# A nanobody against holo-[acyl-carrier-protein] synthase

How do you grip a surface that mixes greasy side chains, charged side chains and the bare backbone of a glycine-rich loop? Burying hydrocarbon is favorable, but each polar group stripped of water needs a new partner. That is the problem posed by this site on bacterial holo-[acyl-carrier-protein] synthase.

The target: MIFGVGIDLVEIGRIETILKKWEEKFLCRIYSAEEIRYCNQRARPAVHFAARFAVKEAFLKAIGLGMGGGVRFRDIETIHDERGKPVLKLAGGASSFLEAHEIRAVHLTISHTNAHATAIVILER

Our starting nanobody: QLQLVESGGGLVQAGGSMRLSCAASRNIYYMTVGWHRQAPGKQRELVAKIFLDLTDYADSVKGRFTISRDNTKNTVYLQMNSLKVEDTAVYYCAASRLFGGETYWGQGTQVTVSS

Predicted starting complex, target first:
């Protein structure tokens, strides 16, 4: 049974502007150390930061924006499985939310162009 | 439906200070919240905005105004110091997601700075 679905679209140029303005402050508030390391190793880090921001927003939309008290952006981490596929790693308030609502499966997909990144998150009971 | 209610406006002497509050009806932790103002005969302009604890200000208010938030009360504040007559306006609170979506507006609060 689908508990929730979230989608988000992030303009990569706006991420670049925000990174120039707030630099490490933005990164440390939003991303895990692992996400920062991964994105900074890519040819165009902003693409990957935009994608991970879209994942976090999509997850928050999937749980319901008014229900997200106690869930932090860093609790919603994009990692890669052994095949290189992006998957969600959830911690803290996000993990607690999944347990409280008996969410048994979390699905993630990411896509981007040269200008936008998007993510879909599906939560199943 | 997100509702925003501004408070704290009123009459203040030039050089004085005033604090505005924007109380939200639900969790706004993930939203960008901004203060806008509209003086008589002018267009509404952005004054300050905050996302988490990250802030941005219009040049005309830098060093005088401070935006802050209290997530436990779902409230955003605008501390206004060294007020000038040209700061006289209706001040509006607005909230939206960082990258678009619907913008929610409060009804506004009048700030009047007398010389």
């Amino acid at each position: 049974m689908i508990f929730g679905v979230g989608i988000d679209l992030v303009e990569i140029g706006r991420i670049e502007t925000i990174l120039k303005k707030w630099e490490e402050k933005f990164l440390c508030r939003i991303y895990s150390a692992e996400e920062i390391r991964y994105c900074n190793q890519r040819a165009r880090p902003a693409v990957h930061f935009a994608a991970r921001f879209a994942v976090k927003e999509a997850f928050l939309k999937a749980i319901g924006l008014g229900m997200g008290g106690g869930v932090r952006f860093r609790d919603i981490e994009t990692i890669h499985d052994e095949r290189g596929k992006p998957v969600l790693k959830l911690a803290g308030g996000a993990s607690s939310f999944l347990e409280a609502h008996e969410i048994r499966a979390v699905h993630l997909t990411i896509s981007h162009t040269n200008a936008h990144a998007t993510a879909i998150v599906i939560l199943e009971r | 439906q997100l509702q925003l209610v501004e408070s704290g406006g009123g009459l203040v002497q030039a050089g004085g200070s005033m604090r505005l509050s924007c109380a939200a009806s639900r969790n706004i932790y993930y939203m960008t919240v901004g203060w806008h103002r509209q003086a008589p005969g002018k267009q509404r302009e952005l004054v300050a905005k905050i996302f988490l604890d990250l802030t941005d200000y219009a040049d005309s208010v830098k060093g005088r105004f401070t935006i802050s938030r209290d997530n436990t009360k779902n409230t955003v504040y605008l501390q206004m110091n060294s007020l000038k007559v040209e700061d006289t306006a209706v001040y509006y609170c607005a909230a939206s997601r960082l990258f678009g979506g619907e913008t929610y507006w409060g009804q506004g609060t009048q700030v009047t700075v007398s010389s």

The structures are computed, so every effect on binding is a prediction rather than a measurement. Numbering runs sequentially along each chain, without an antibody scheme. I compare each variant with the parent sequence, meaning the best design so far.

## CDR2 and the target's helices

With leucine 52 to tyrosine and aspartate 53 to lysine, the binder's predicted hold loosens sharply. In the parent sequence, both residues rest against target Arg29, and Asp53 forms a salt bridge with it. The variant cannot be placed reliably, so charge repulsion is only a plausible explanation.

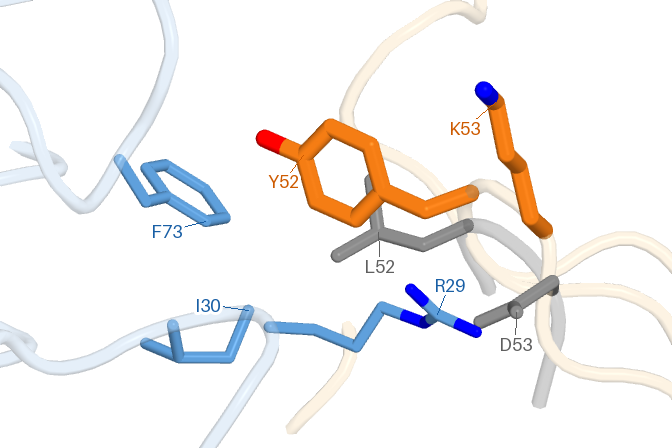
Leucine 52 to tyrosine and aspartate 53 to lysine, with old side chains gray, new ones orange, and target Arg29, Ile30 and Phe73 blue. Throughout, dashed lines are the polar contacts of just the one model drawn; a bond that most other predictions lack is treated as absent in the text.

With leucine 54 to phenylalanine in place, modeled binding is about the same as for the parent sequence. The ring keeps leucine's contacts with target Trp22, Lys25 and Phe26 and adds Arg29. There seems to be room but no reward, and leucine stays.

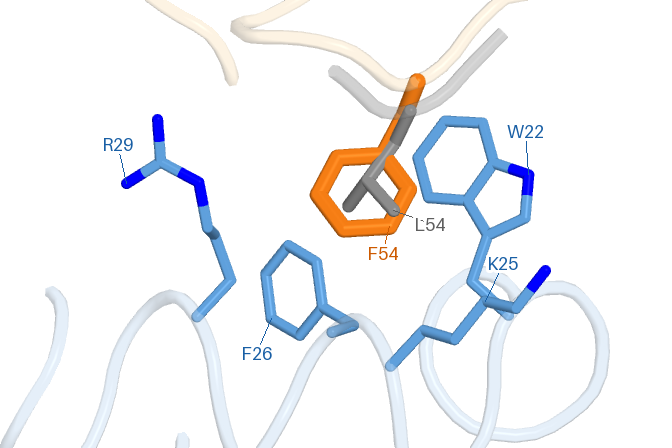
Leucine 54 to phenylalanine, beside target Trp22, Lys25, Phe26 and Arg29.

## Around target Phe73 and Leu60

Our calculations indicate that tyrosine 30 to phenylalanine with phenylalanine 51 to leucine disfavors complex formation. Without its hydroxyl, binder residue 30 loses hydrogen bonds to the backbone of target Gly68 and Val71. Binder residue 51 trades target Ile30 and Phe73 for Phe26. Either loss could matter.

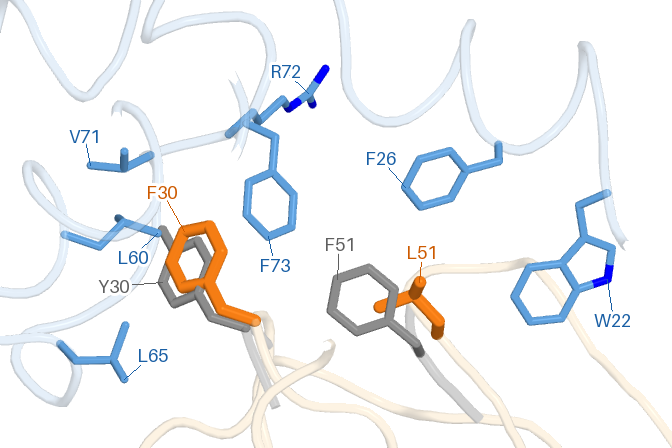
Tyrosine 30 to phenylalanine and phenylalanine 51 to leucine, with target Phe26, Leu60, Val71 and Phe73.

Here's my read on leucine 52 to glutamate, leucine 98 to isoleucine and glycine 100 to glutamate: probably a loss in predicted affinity. Both glutamates merely graze the target. Binder residue 98 shifts toward target Ile30 and Phe73, losing its backbone hydrogen bond to Arg14, and the salt bridge to target Lys21 also goes.

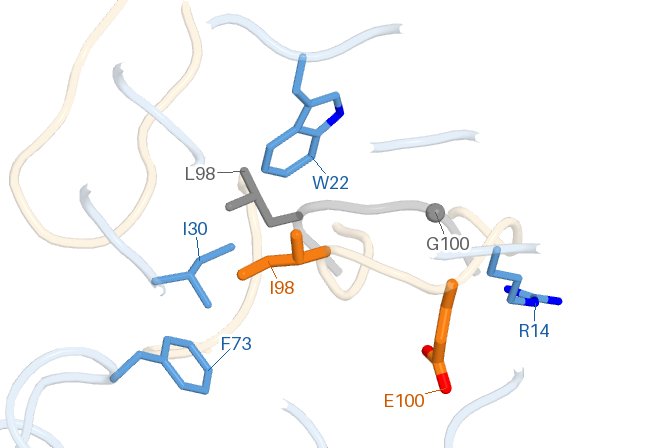
Leucine 98 to isoleucine and glycine 100 to glutamate, with the old binder overlaid on the new pose near target Arg14, Ile30 and Phe73.

With tyrosine 30 to asparagine and arginine 97 to tryptophan, the modeled hold tightens. Binder Asn30 keeps tyrosine's hydrogen bonds with less bulk. Binder Trp97 gives up a salt bridge to target Glu57 but lies across Glu57, Leu60 and Lys61, and new contacts appear at target Leu65 and Gly69. Broader burial may outweigh the lost charge pair, though I can't divide the credit. Both mutations carry forward.

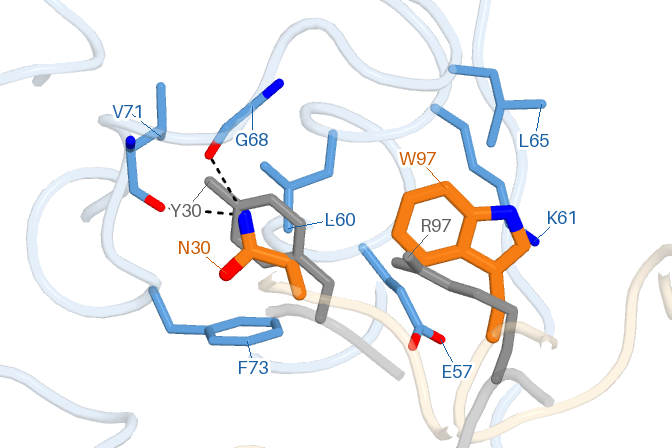
Tyrosine 30 to asparagine and arginine 97 to tryptophan, with target Glu57, Leu60, Lys61, Gly68 and Val71.

## From target Lys21 across to Glu57

With leucine 54 to methionine, aspartate 56 to glutamate and threonine 103 to alanine in place, predicted binding is stronger than for the parent sequence. Binder Met54 keeps leucine's partners, while the longer Glu56 retains the salt bridge to target Lys21 and now lies against it. Binder Asp53 gains a backbone hydrogen bond to target Lys25. Position 103 makes no lasting contact either way. All three mutations join the parent sequence.

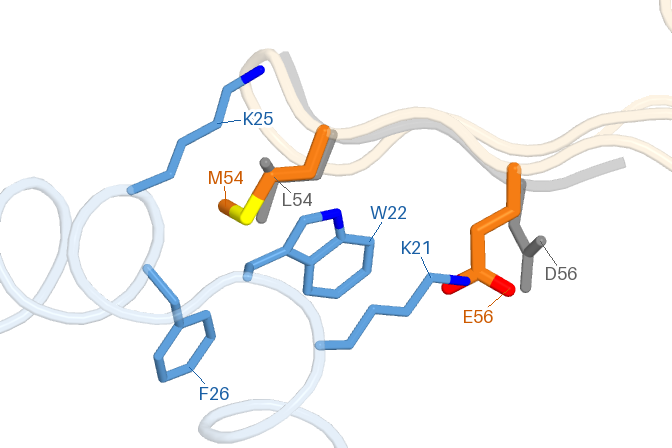
Leucine 54 to methionine and aspartate 56 to glutamate, with target Lys21, Trp22, Lys25 and Phe26.

The calculations indicate that threonine 55 to isoleucine with phenylalanine 99 to tyrosine strongly disfavors the complex. Binder residue 55 still only brushes target Trp22, and Tyr99 keeps phenylalanine's neighbors: target Val10, Arg14, Ile15, Ile18 and Phe53. Its backbone hydrogen bond to target Glu57 disappears, however. I suspect this largely greasy pocket takes a hydroxyl poorly.

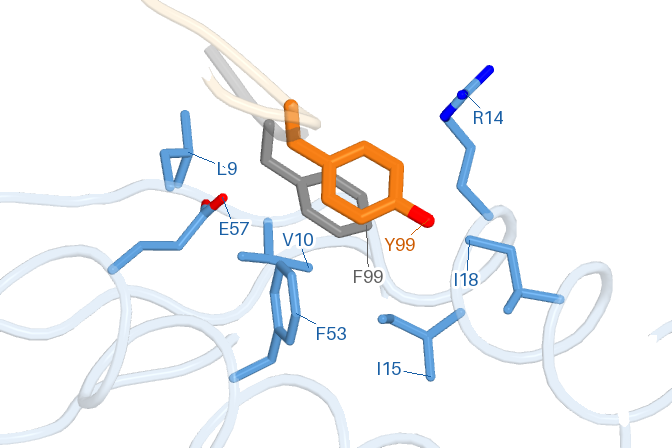
Phenylalanine 99 to tyrosine, among target Val10, Arg14, Ile15, Ile18, Phe53 and Glu57.

My read on methionine 31 to phenylalanine with tryptophan 97 to asparagine: probably a large loss in computed affinity. In the parent sequence, Met31 touches target Leu65, and Trp97 covers the adjoining helix. Asparagine would offer much less surface there, but the variant has no dependable structure to confirm that.

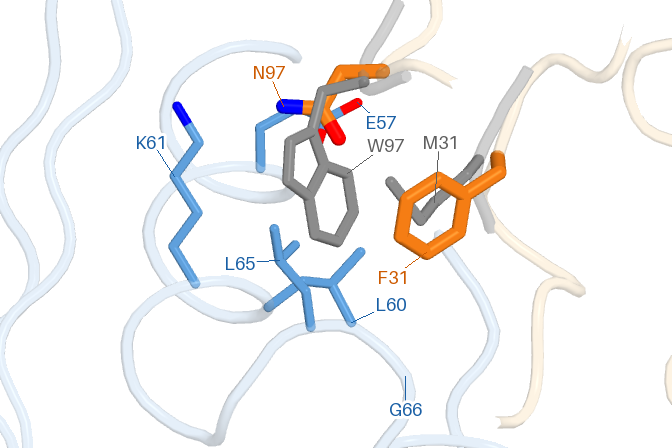
Methionine 31 to phenylalanine and tryptophan 97 to asparagine, near target Glu57, Leu60, Lys61 and Leu65.

With phenylalanine 51 to tryptophan, glutamate 56 to leucine and leucine 98 to tyrosine, the predicted grip loosens greatly. The new rings reach additional hydrophobic neighbors, but the salt bridge to target Lys21 goes, as do backbone hydrogen bonds to target Arg14 and Lys25. Binder Lys49 also approaches the like-charged target Arg14. Extra contact apparently cannot repay those costs.

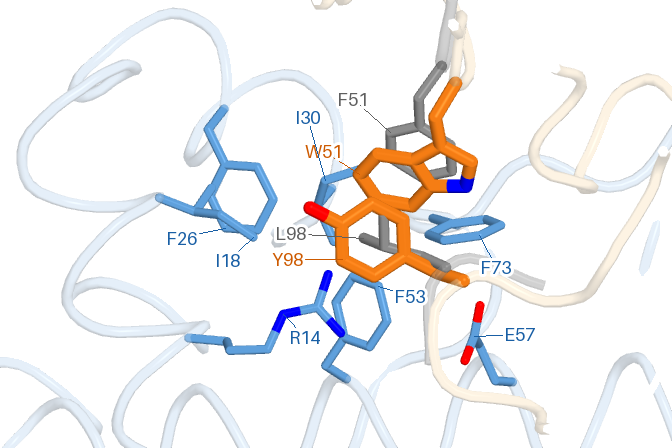
Phenylalanine 51 to tryptophan and leucine 98 to tyrosine, with target Arg14, Ile18, Phe26, Phe53 and Phe73.

With asparagine 30 to serine and glutamate 56 to arginine in place, expected binding is far weaker than for the parent sequence. No trustworthy arrangement emerges. Serine may be too short to reach the target backbone that asparagine holds, and arginine may repel target Lys21.

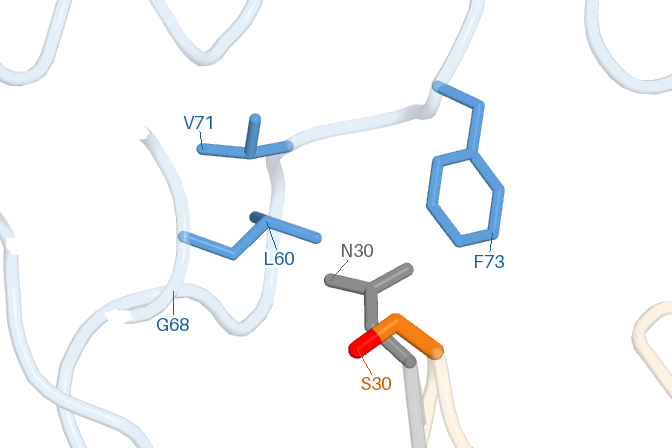
Asparagine 30 to serine, beside target Leu60, Gly68, Val71 and Phe73.

By our calculations, glutamate 56 to serine with leucine 98 to phenylalanine disfavors association. Binder Phe98 keeps its backbone hydrogen bonds and adds contact with target Ile18, but Ser56 lets go of target Lys21, and binder Asp53 releases target Lys25. The missing salt bridge is again a suspect.

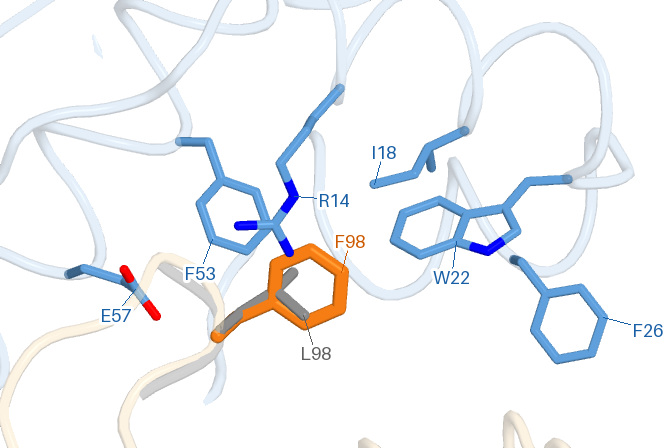
Leucine 98 to phenylalanine, with target Arg14, Ile18, Phe53 and Glu57.

## The edges: the target's glycine-rich loop and Trp22

Here's my read on arginine 26 to phenylalanine with asparagine 27 to arginine: probably lower modeled affinity. Binder Phe26 settles against target Leu65, but Arg27 loses asparagine's contact with target Gly66. Binder Asn30 also loses its hydrogen bond to target Gly68, suggesting a poorer fit along the loop.

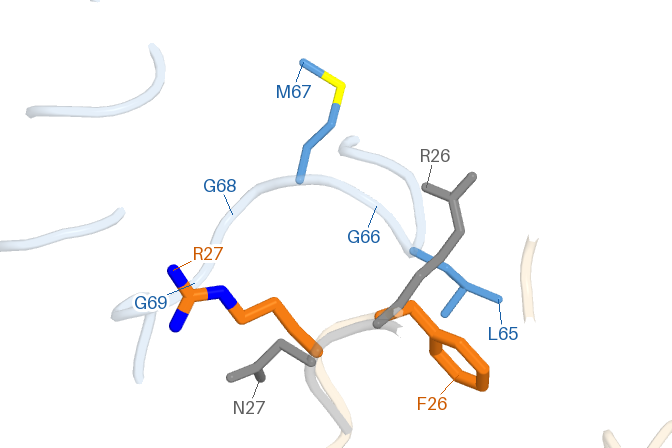
Arginine 26 to phenylalanine and asparagine 27 to arginine, along target Leu65 through Gly69.

With methionine 54 to leucine, a reversion, the predicted hold loosens. Leucine touches the same target residues, yet backbone hydrogen bonds vanish between binder Asp53 and target Lys25, and between binder Phe99 and target Glu57. This isolates a benefit of methionine, whose flexible chain may let its neighbors settle.

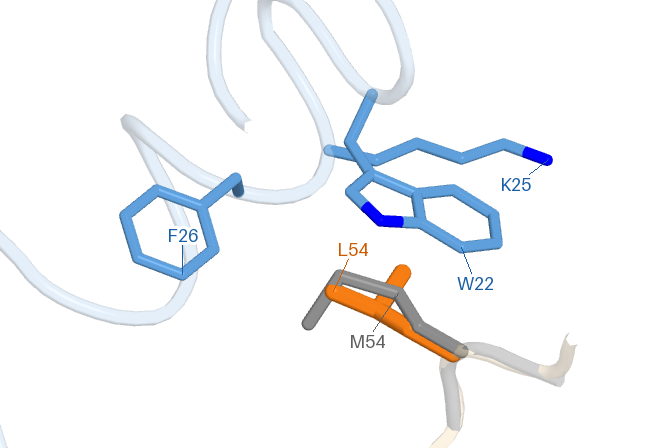
Methionine 54 to leucine, against target Trp22, Lys25 and Phe26.

With tyrosine 29 to glutamate in place, computed binding is stronger than for the parent sequence. The tyrosine hydrogen-bonds to target Arg29, so you might expect a salt bridge to replace it. Instead, glutamate lies against target Gly69 and hydrogen-bonds to the backbone of Gly70. Glycine leaves its backbone accessible, which plausibly suits a carboxylate. This mutation carries forward.

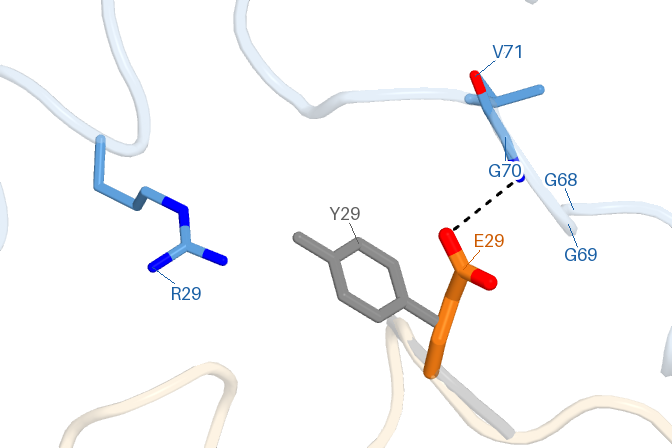
Tyrosine 29 to glutamate, with target Arg29 and Gly68 through Val71.

## Target Phe53 and the surrounding interface

Our calculations indicate that asparagine 27 to aspartate, phenylalanine 51 to tyrosine and tyrosine 104 to histidine together disfavor complex formation. Binder Asp27 gains a hydrogen bond to target Gly69, but Tyr51 loses target Ile30, and His104 scarcely reaches target Leu65. The lost hydrophobic contact may outweigh the new bond.

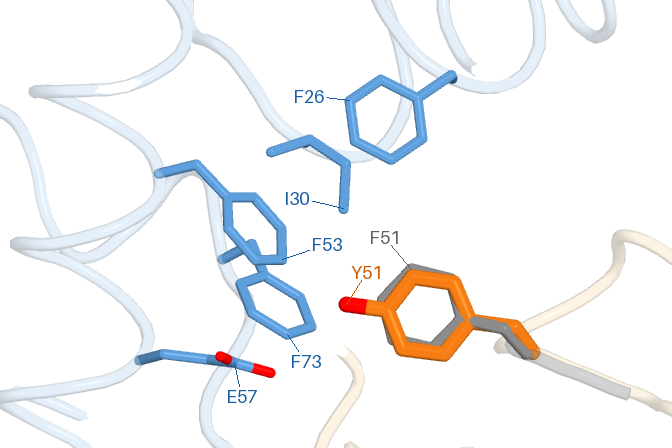
Phenylalanine 51 to tyrosine, among target Phe26, Ile30, Phe53 and Phe73.

My read on asparagine 27 to glutamine with phenylalanine 51 to glutamine: probably a steep fall in predicted affinity. Binder Gln27 still touches the target loop, but Gln51 abandons target Ile30, Phe53 and Phe73 altogether. A polar amide seems a poor substitute for a ring here.

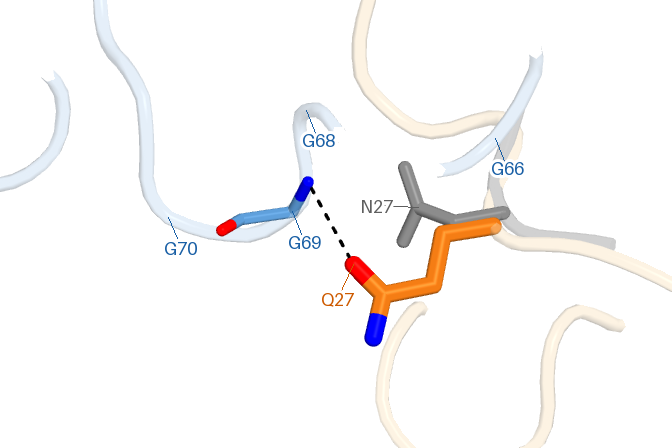
Asparagine 27 to glutamine, beside target Gly66, Gly68, Gly69 and Gly70.

With asparagine 30 to phenylalanine, leucine 98 to isoleucine and phenylalanine 99 to leucine, the modeled hold loosens dramatically. Binder Ile98 preserves its contacts, while Leu99 stays in the pocket but loses its backbone bond to target Glu57. Binder residues 29 and 30 both lose their hydrogen bonds to the target loop, possibly leaving covered backbone without partners.

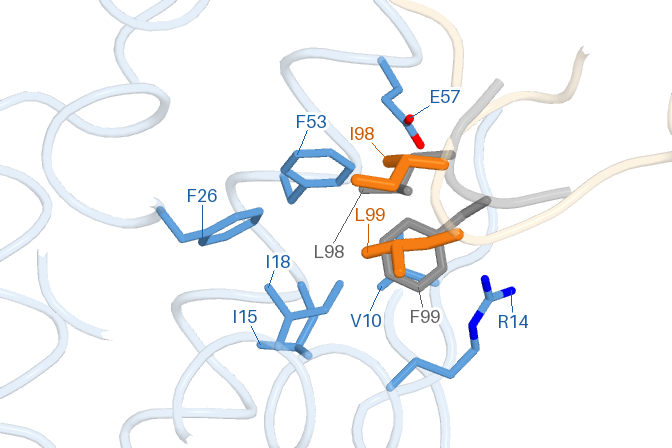
Leucine 98 to isoleucine and phenylalanine 99 to leucine, with target Val10, Arg14, Ile15, Phe53 and Glu57.

With asparagine 27 to serine, aspartate 53 to glutamate and methionine 54 to isoleucine in place, predicted binding is weaker than for the parent sequence. Binder Ser27 adds hydrogen bonds to the loop, and Glu53 keeps the salt bridge to target Arg29 but loses the backbone bond to Lys25. Binder Ile54 retains only target Trp22, perhaps because its branched chain has less reach.

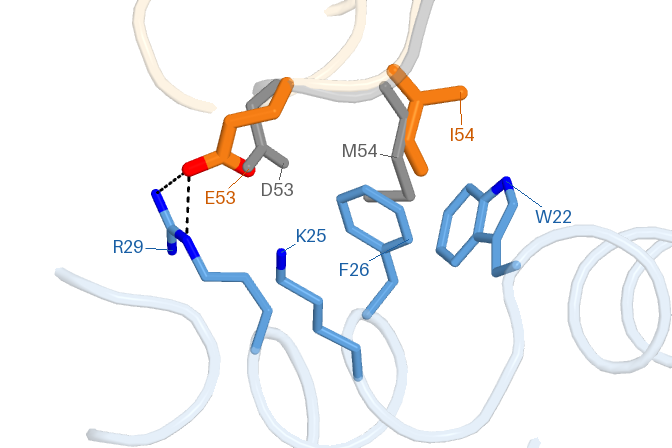
Aspartate 53 to glutamate and methionine 54 to isoleucine, with target Trp22, Lys25, Phe26 and Arg29.

The calculations indicate that phenylalanine 51 to leucine, alone, disfavors the complex. Where the ring meets target Ile30, Phe53 and Phe73, leucine only skims Phe26, and binder Phe99 loses its backbone bond to target Glu57. Greasiness is apparently insufficient without the ring's size and shape.

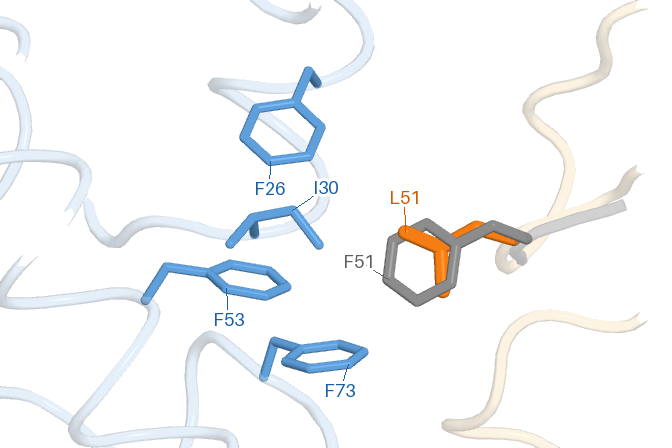
Phenylalanine 51 to leucine, with target Phe26, Ile30, Phe53 and Phe73.

## The whole interface

The best design carries tyrosine 29 to glutamate, tyrosine 30 to asparagine, leucine 54 to methionine, aspartate 56 to glutamate, arginine 97 to tryptophan and threonine 103 to alanine. It is predicted to bind far better than the starting nanobody, with a confidently modeled interface.

Its sequence: QLQLVESGGGLVQAGGSMRLSCAASRNIENMTVGWHRQAPGKQRELVAKIFLDMTEYADSVKGRFTISRDNTKNTVYLQMNSLKVEDTAVYYCAASWLFGGEAYWGQGTQVTVSS

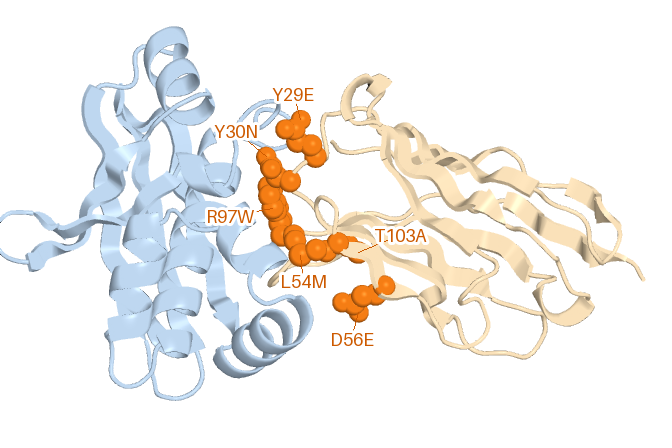
The final complex, with the target pale blue, the binder pale orange and side chains that differ from the start as orange spheres.

So what does this target want? At the center, the predictions favor phenylalanine at binder position 51, against target Ile30, Phe53 and Phe73. They also favor a broad Trp97, with Leu98 and Phe99 supplying hydrophobic contact and backbone hydrogen bonds, although these three binder positions change only alongside others.

Along the target's glycine-rich loop, they favor polar side chains that bond to backbone: binder Glu29, which helps on its own, and probably Asn30. On the helical side, they favor flexible Met54 against target Trp22, Lys25 and Phe26. Less directly, they support acids at binder positions 53 and 56, facing target Arg29 and Lys21.

The predictions argue against removing or reversing those charges, putting polar groups on the central rings, or shrinking binder residues 51 and 97. They also warn against buying extra contact at the price of existing hydrogen bonds.